# Fitting a minibinder to a Rhodoblastus response regulator

A surface that mixes oily and charged side chains poses a chemical problem: a binder must cover the nonpolar groups without stranding the charges away from water or a partner. The target here, a response regulator from Rhodoblastus, presents such a surface to a 63-residue helical minibinder. All structures and binding outcomes are computed, with no experiment behind them.

Target sequence: MTDRTPACLTRLLVVDDDLIQRRLVAKIAAQVNHQVTEADSVAAAEAVLARAAQTGAPIDCVTVDLGLGDGLGADVLHLIADHCPQAQVLLVTGASGRPLQDTLQVARETRLEIHDVFIKPVDLVALRASLWRAREVLWAKRDAP

Starting binder: PSAEAVRQTLAAMRSLDEELEQLLERHAHGPPPIPERLRERIRYFRRIIRRFLRRHPRYLRRQ

Folding the sequences together gives this model.
Amino acid sequence: MTDRTPACLTRLLVVDDDLIQRRLVAKIAAQVNHQVTEADSVAAAEAVLARAAQTGAPIDCVTVDLGLGDGLGADVLHLIADHCPQAQVLLVTGASGRPLQDTLQVARETRLEIHDVFIKPVDLVALRASLWRAREVLWAKRDAP
Amino acid sequence: PSAEAVRQTLAAMRSLDEELEQLLERHAHGPPPIPERLRERIRYFRRIIRRFLRRHPRYLRRQ
Repeated sequence: MTDRTPACLTRLLVVDDDLIQRRLVAKIAAQVNHQVTEADSVAAAEAVLARAAQTGAPIDCVTVDLGLGDGLGADVLHLIADHCPQAQVLLVTGASGRPLQDTLQVARETRLEIHDVFIKPVDLVALRASLWRAREVLWAKRDAP
Repeated sequence: PSAEAVRQTLAAMRSLDEELEQLLERHAHGPPPIPERLRERIRYFRRIIRRFLRRHPRYLRRQ
């Protein structure tokens, strides 16, 4: 029987400049066994993504709010492509339309995998289920026979 | 959604409400104080969270 180590948490970054939403998403992600780091800006996200890649433990999953105060969520997608291109990406947006379409175009051009998209106000139960499924996908990649 | 998934989500919301209460109490007068605009947003969202939790009491009382 293969020994299943319980401690292999998936590394998740929450990028959102709204304190309340960011903390809530982080708490839900932790409930489903992600190891959570938070960033409240594009610049903070860059620091986290680059550091994780440099230490050989790149981020596995990123939730990105598209309306960031110091830039656009699409800017975060370019950072993901540079530092952890295999990461699962969940998008959170206040509006459908041009900003979402532009961000999805960036994801296609950078060949990032968009795991899910949420329109605000976010259905937290659906978000929890989506984060759980993202963890399953990441575990399946690690445990492939 | 399963009742357990809903219960866990509501527990996260309750945990956030408690965290926000502590944040307001700890930093109301300490340096640097939380900006008034952010304090007002926190109070507003706490009211929304607490109203939502009151509408789902059966999930909150299962300990």

Each mutant is made from the running best and compared with it, beginning with the starting binder. Substitutions always refer to the binder.

## The face formed by helices 1 and 2

Is predicted binding lower or higher after L16S + E19Y? Much lower. In the starting binder, helix 1 rests L16 against the target's L24 and K27, while E19 forms salt bridges with the target's R23 and K27. The mutant has no reliable pose, plausibly because it gives up both nonpolar bulk and a negative charge.

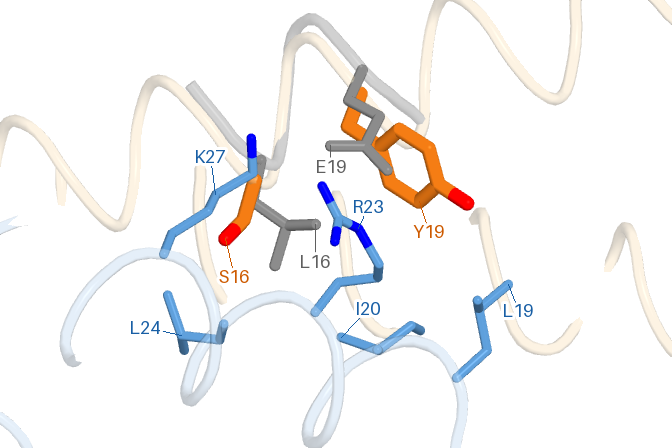
L16S + E19Y laid onto the earlier pose near the target's I20, R23, L24 and K27, with old side chains gray, new ones orange and target residues blue. Here and below, any dashes link polar atoms that lie close in one sampled model; a bond that most other predictions lack is treated as absent in the text.

Would you rate A11S + A12K + L20F + F45Y as positive, negative or null for predicted affinity? Strongly negative. The binder's A11 and A12 only graze the target, while L20 and helix 2's F45 cover the target's I20. The mutant cannot be placed confidently. Lysine may be repelled by the target's K27, and the larger rings may crowd its I20.

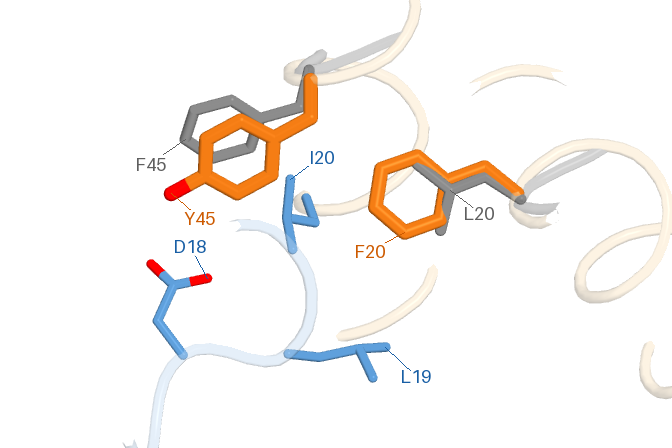
F45Y + L20F laid onto the earlier pose beside the target's D18, L19 and I20.

Does A12V + F45N gain or lose affinity in the model? It loses affinity. Valine enlarges a side chain lying near the target's L24, K27, I28 and Q31, while asparagine replaces the ring on the target's I20. With no dependable pose, the contacts cannot tell us which change matters.

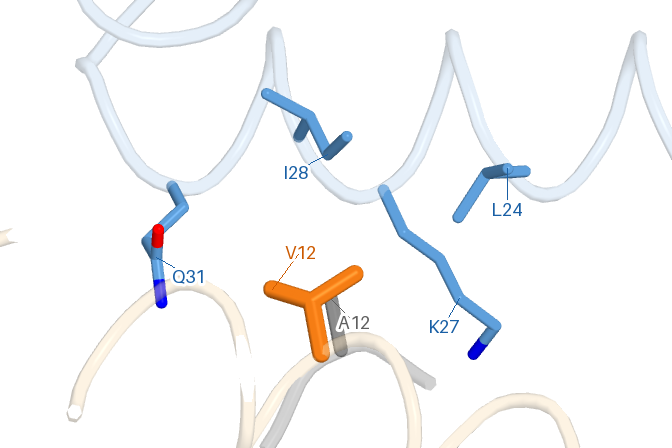
A12V beside the target's L24, K27, I28 and Q31.

Is it true that Q8H + L23I + R41E + F45H weakens predicted binding? True, and the pose becomes uncertain. The binder's Q8 lies against the target's R128 and makes a backbone hydrogen bond to its Q31, while the binder's L23 just brushes the target's L19. One suspect is R41E, which turns a salt bridge with the target's D18 into a meeting of like charges.

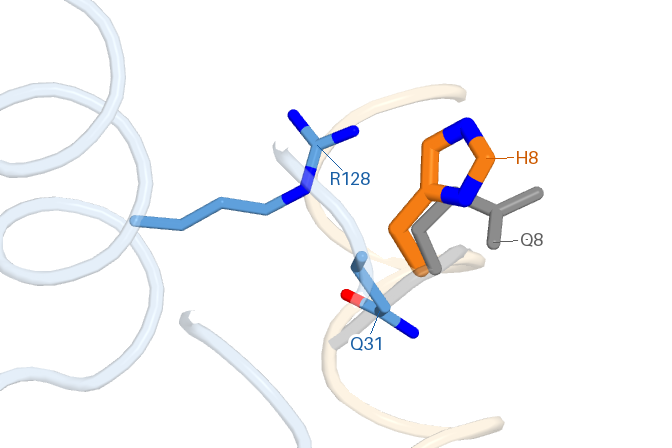
Q8H beside the target's Q31 and R128.

Is modelled binding lower or higher after S15D + E40R + P57A? Lower. The binder's S15 hydrogen-bonds to the target's K27, whereas E40 in helix 2 and P57 in helix 3 make no lasting contact. Aspartate looks a reasonable partner for lysine, but no reliable pose emerges, and the contacts leave the loss unexplained.

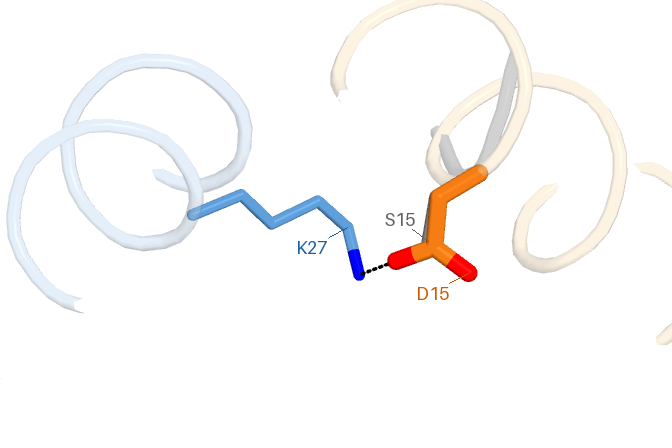
S15D beside the target's K27.

## Helix 1 near the target's I28 and Q31

Is A12W + M13L positive, negative or null for affinity? Strongly negative, by prediction, with no settled pose. Tryptophan may be too large for the space between the binder's position 12 and the target's helix. Leucine also reshapes the side chain that meets the target's L124, so size alone cannot take the blame.

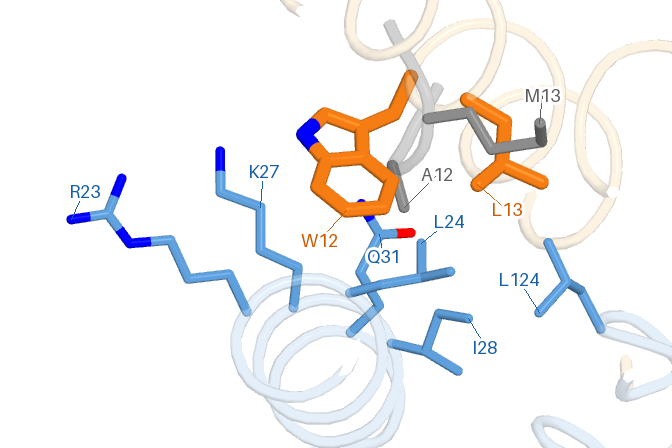
A12W + M13L among the target's R23, L24, K27, I28, Q31 and L124.

Does Q8L + A12V gain or lose predicted affinity? It gains, and becomes the running best. The binder's L8 keeps the contact with the target's R128 and the backbone hydrogen bond to its Q31. Where alanine barely reached, V12 now fits against the target's K27, I28 and Q31. The binder's R41 also picks up the target's I20, while S15 loses its packing against the target's K27.

Valine probably fills a small gap. Yet it also appeared in the weaker A12V + F45N, so its company matters.

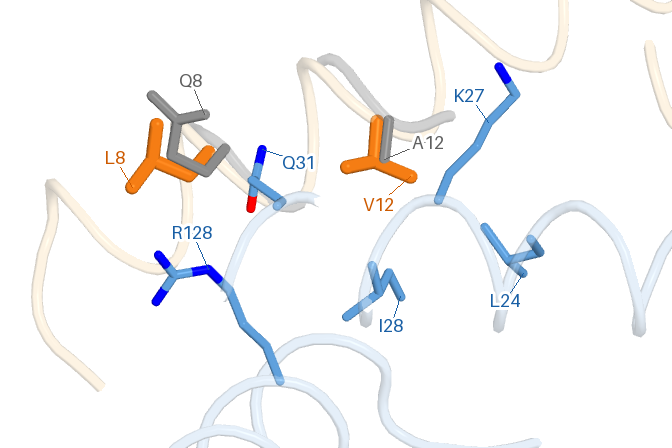
A12V + Q8L beside the target's L24, K27, I28, Q31 and R128.

Is V12A + L23A + R41L + H56Y expected to weaken binding? Yes, greatly, and the model finds no convincing pose. The binder gives up valine's new packing, trims the side chain near the target's L19 and loses the salt bridge to its D18. H56, in a loop, had no stable contact to lose. Several losses may be adding up.

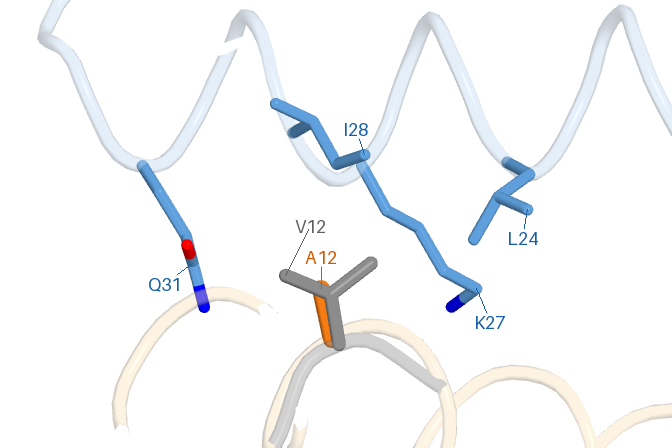
V12A beside the target's L24, K27, I28 and Q31.

## Around the target's D18, I20 and R23

Is predicted binding lower or higher after A5K + E19P + L20K + R41A? Much lower, without a trustworthy pose. The binder loses its salt bridges from both E19 and R41, and proline is likely to disrupt helix 1. The new lysines may also sit badly, with position 5 near the target's V125 and R128 and position 20 near its oily I20.

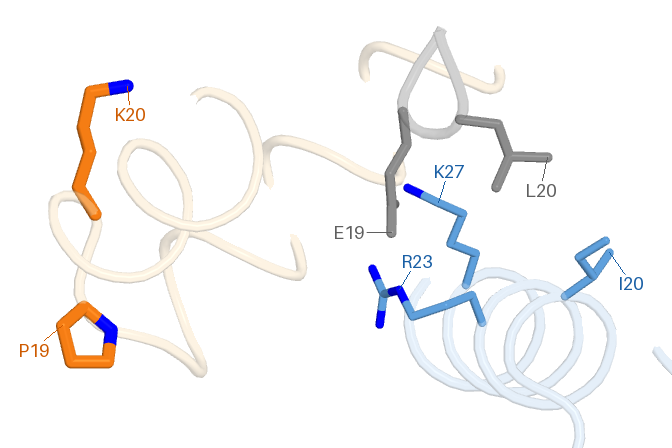
E19P + L20K laid onto the earlier pose beside the target's I20, R23 and K27.

How would you rate L16A + E19D + L20Q + F45H for modelled affinity? Strongly negative, and the binding geometry is unresolved. Alanine offers little to the target's L24, and both residues near its I20 become more polar. Aspartate keeps the charge at binder position 19, but may be too short to reach the target's R23 and K27 together.

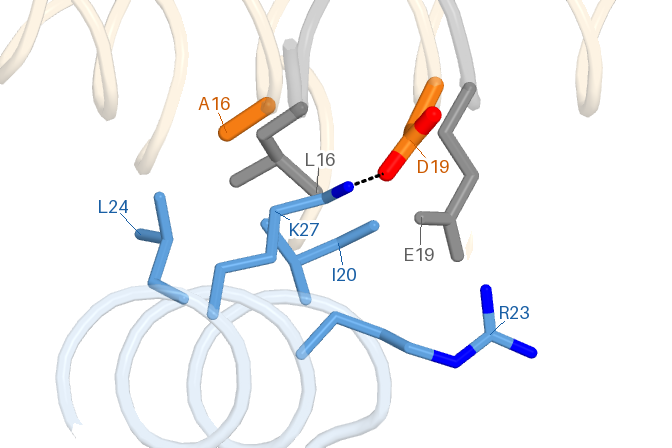
L16A + E19D beside the target's I20, R23, L24 and K27.

Does R41L + H56Y gain or lose affinity? It is predicted to lose a great deal. The binder's R41 had bridged to the target's D18 and leaned on its I20. Here neither L41 nor Y56 holds a contact, although the binder's L20 settles against the target's I20. The likely cost is a salt bridge surrendered with little in return.

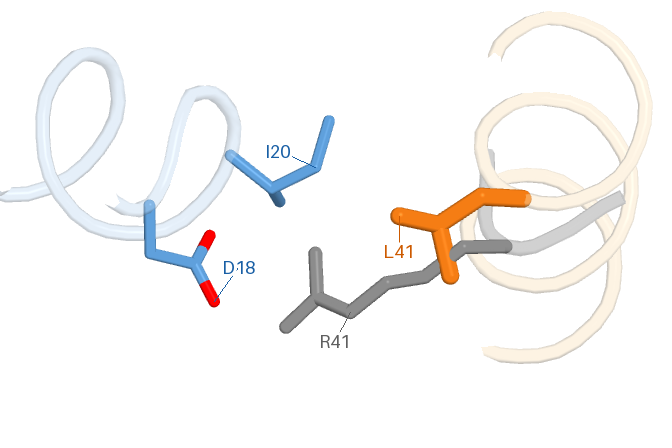
R41L beside the target's D18 and I20.

Is it true that L23F + R41N makes a weaker binder in the model? True. The binder's F23 now reaches the target's L19, and L20 gains contact with its I20. But N41 only skims that isoleucine and leaves the target's D18 without its bridge, which the added packing apparently fails to repay.

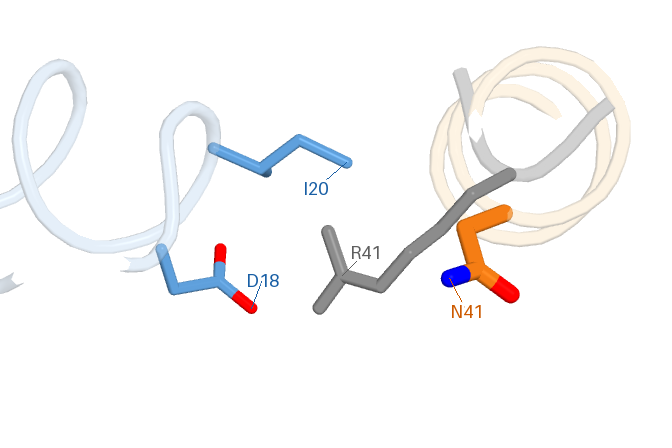
R41N beside the target's D18 and I20.

Is computed binding lower or higher after E19K + L38E + I42V? Much lower, with no credible pose. Lysine puts a positive charge opposite the target's R23 and K27, making repulsion a likely cause. On helix 2, the other substitutions add charge near the target's L19 and remove bulk near its I20, and either may contribute.

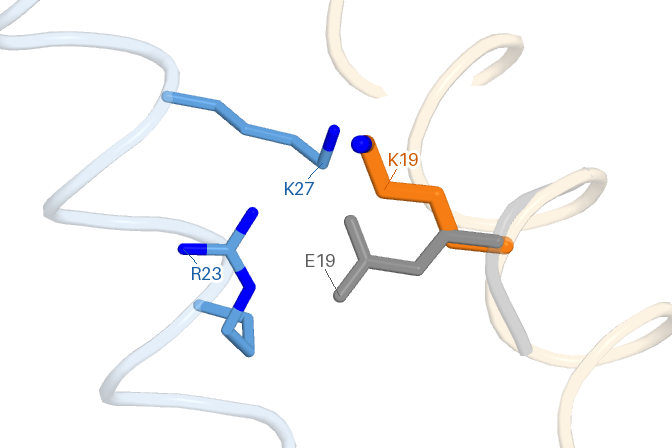
E19K laid onto the earlier pose beside the target's R23 and K27.

## The loops and the helices beside them

Is S15D + G30S + H56Y positive, negative or null for predicted affinity? Strongly positive, and this mutant becomes the running best. The binder's D15 turns a hydrogen bond with the target's K27 into a salt bridge, and Y56 lands on the target's V125. The loop residue S30 stays clear of the interface. The binder's L16, L20 and F45 gain packing on the target's R23, I20 and L24, respectively, while R41 slips off its I20.

S15D and H56Y both appeared in weaker mutants, so their new contacts seem to depend on the surrounding sequence.

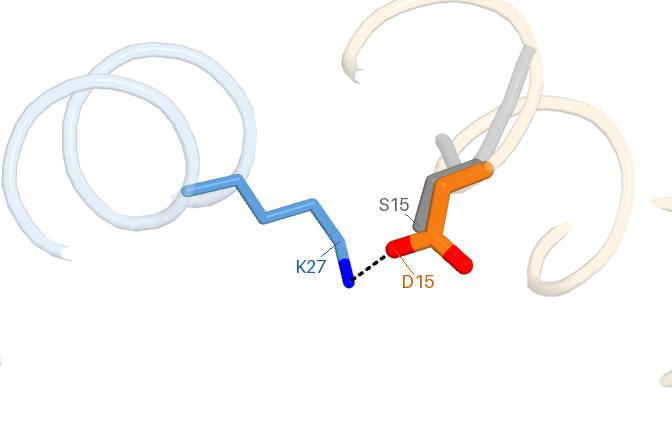
S15D beside the target's K27.

Does I34V + R41L + F45N + R58E gain or lose modelled affinity? It gains, giving a new running best. The binder's V34 and E58 make no lasting contacts. L41 gives up the bridge to the target's D18 but now covers its L19 and I20, and the binder's Y44 supplies a hydrogen bond to that aspartate. N45 keeps contact with the target's I20 while releasing its L24.

On helix 1, M13 gains the target's L24 and L16 gains its I20, while the binder's L20 and L38 lose contacts. This rearrangement may explain why R41L and F45N, both seen in earlier losses, are accommodated here.

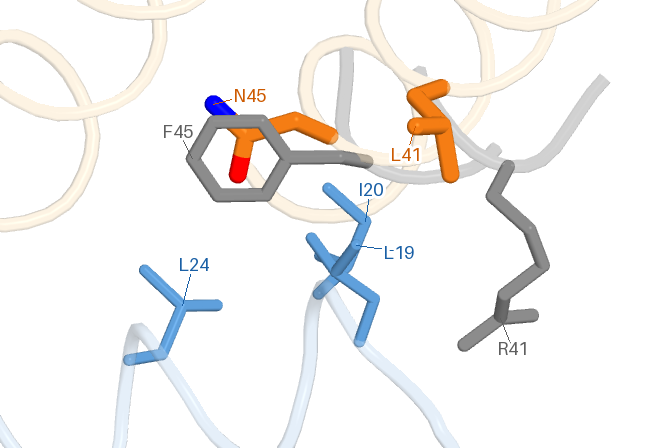
R41L + F45N beside the target's L19, I20 and L24, with the old binder laid onto the new pose.

Is it true that P33A + Y59F weakens binding? False; predicted binding barely shifts, and the running best stays. Neither the binder's loop position 33 nor position 59 in helix 3 holds the target before or after, which fits the result.

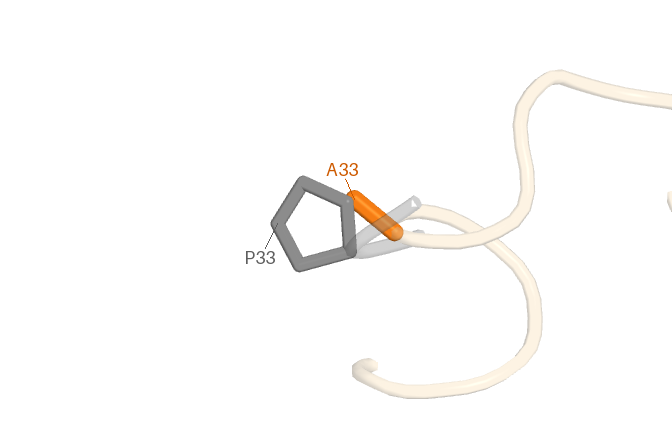
P33A, with no target residue close enough to be drawn.

Is predicted binding lower or higher after E19Q + L41H + N45Y + R51T? Much lower. The binder's Q19 retains only a hydrogen bond to the target's K27 in place of the salt bridges. H41 keeps the target's L19 but loses its I20, and T51 no longer reaches its P121. Although the binder's Y45 adds the target's L24 and L20 regains its I20, the binder's M13, L16 and I48 all lose packing on that patch. Lost charge pairing and a poorer fit probably combine.

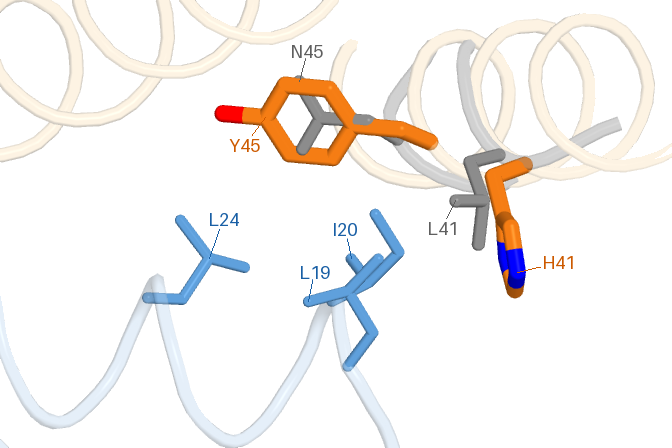
L41H + N45Y beside the target's L19, I20 and L24.

Would you rate V12N + D15Y + L16Y + F52L as positive, negative or null? Strongly negative for predicted affinity, with the pose left uncertain. Asparagine brings polarity to the target's I28, and D15Y removes a salt bridge to its K27. Tyrosine may overfill the space L16 occupied among the target's I20, R23, L24 and K27, while F52L shrinks the side chain on its V125.

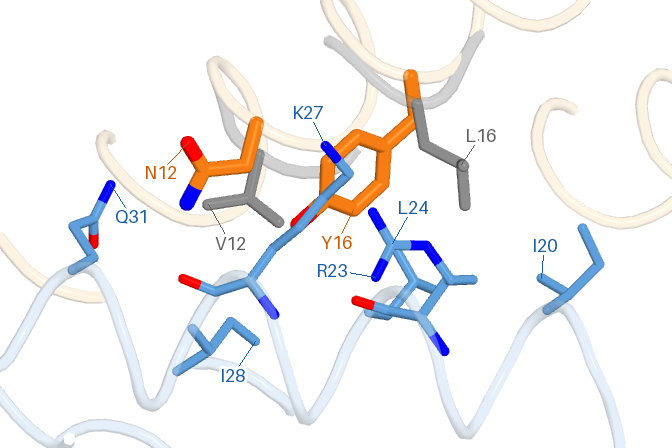
L16Y + V12N laid onto the earlier pose near the target's I20, R23, L24, K27, I28 and Q31.

## What the target wants

The best design overall carries Q8L + A12V + S15D + G30S + I34V + R41L + F45N + H56Y + R58E. It is predicted to bind far better than the starting binder, with a confidently modelled interface.

Final binder: PSAEAVRLTLAVMRDLDEELEQLLERHAHSPPPVPERLRELIRYNRRIIRRFLRRYPEYLRRQ

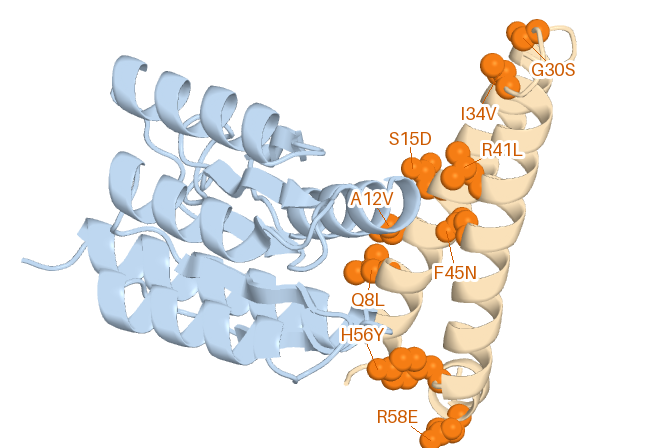
The final complex, with the target pale blue, the binder pale orange and side chains that differ from the start shown as orange spheres.

No substitution is tested alone, so the lessons rest on combinations. On helix 1, the predictions favor moderate nonpolar side chains: L8 against the target's R128, V12 against its K27 and I28, M13 across its L24 and L124, and L16 over its I20 and L24. They also favor acids alongside, with D15 pairing with the target's K27 and E19 with its R23 and K27. Every mutant that replaces the binder's L16 or E19 fares far worse.

On helix 2, the favored design covers the target's L19 and I20 with L41, while Y44 hydrogen-bonds to its D18 and the small N45 rests on its I20. The binder's I48 meets the target's L24, and R51 its P121. Aromatic F52 and the loop's Y56 join the binder's P1 and T9 around the target's V125, while R55 and Y56 give the target's D123 polar partners.

The predictions argue against positive charge facing the target's R23 and K27, proline within helix 1, and bulky or polar replacements at binder positions 12 and 16. They also discourage removing the binder's R41 unless the target's D18 finds another partner and the replacement packs against the target's L19 and I20.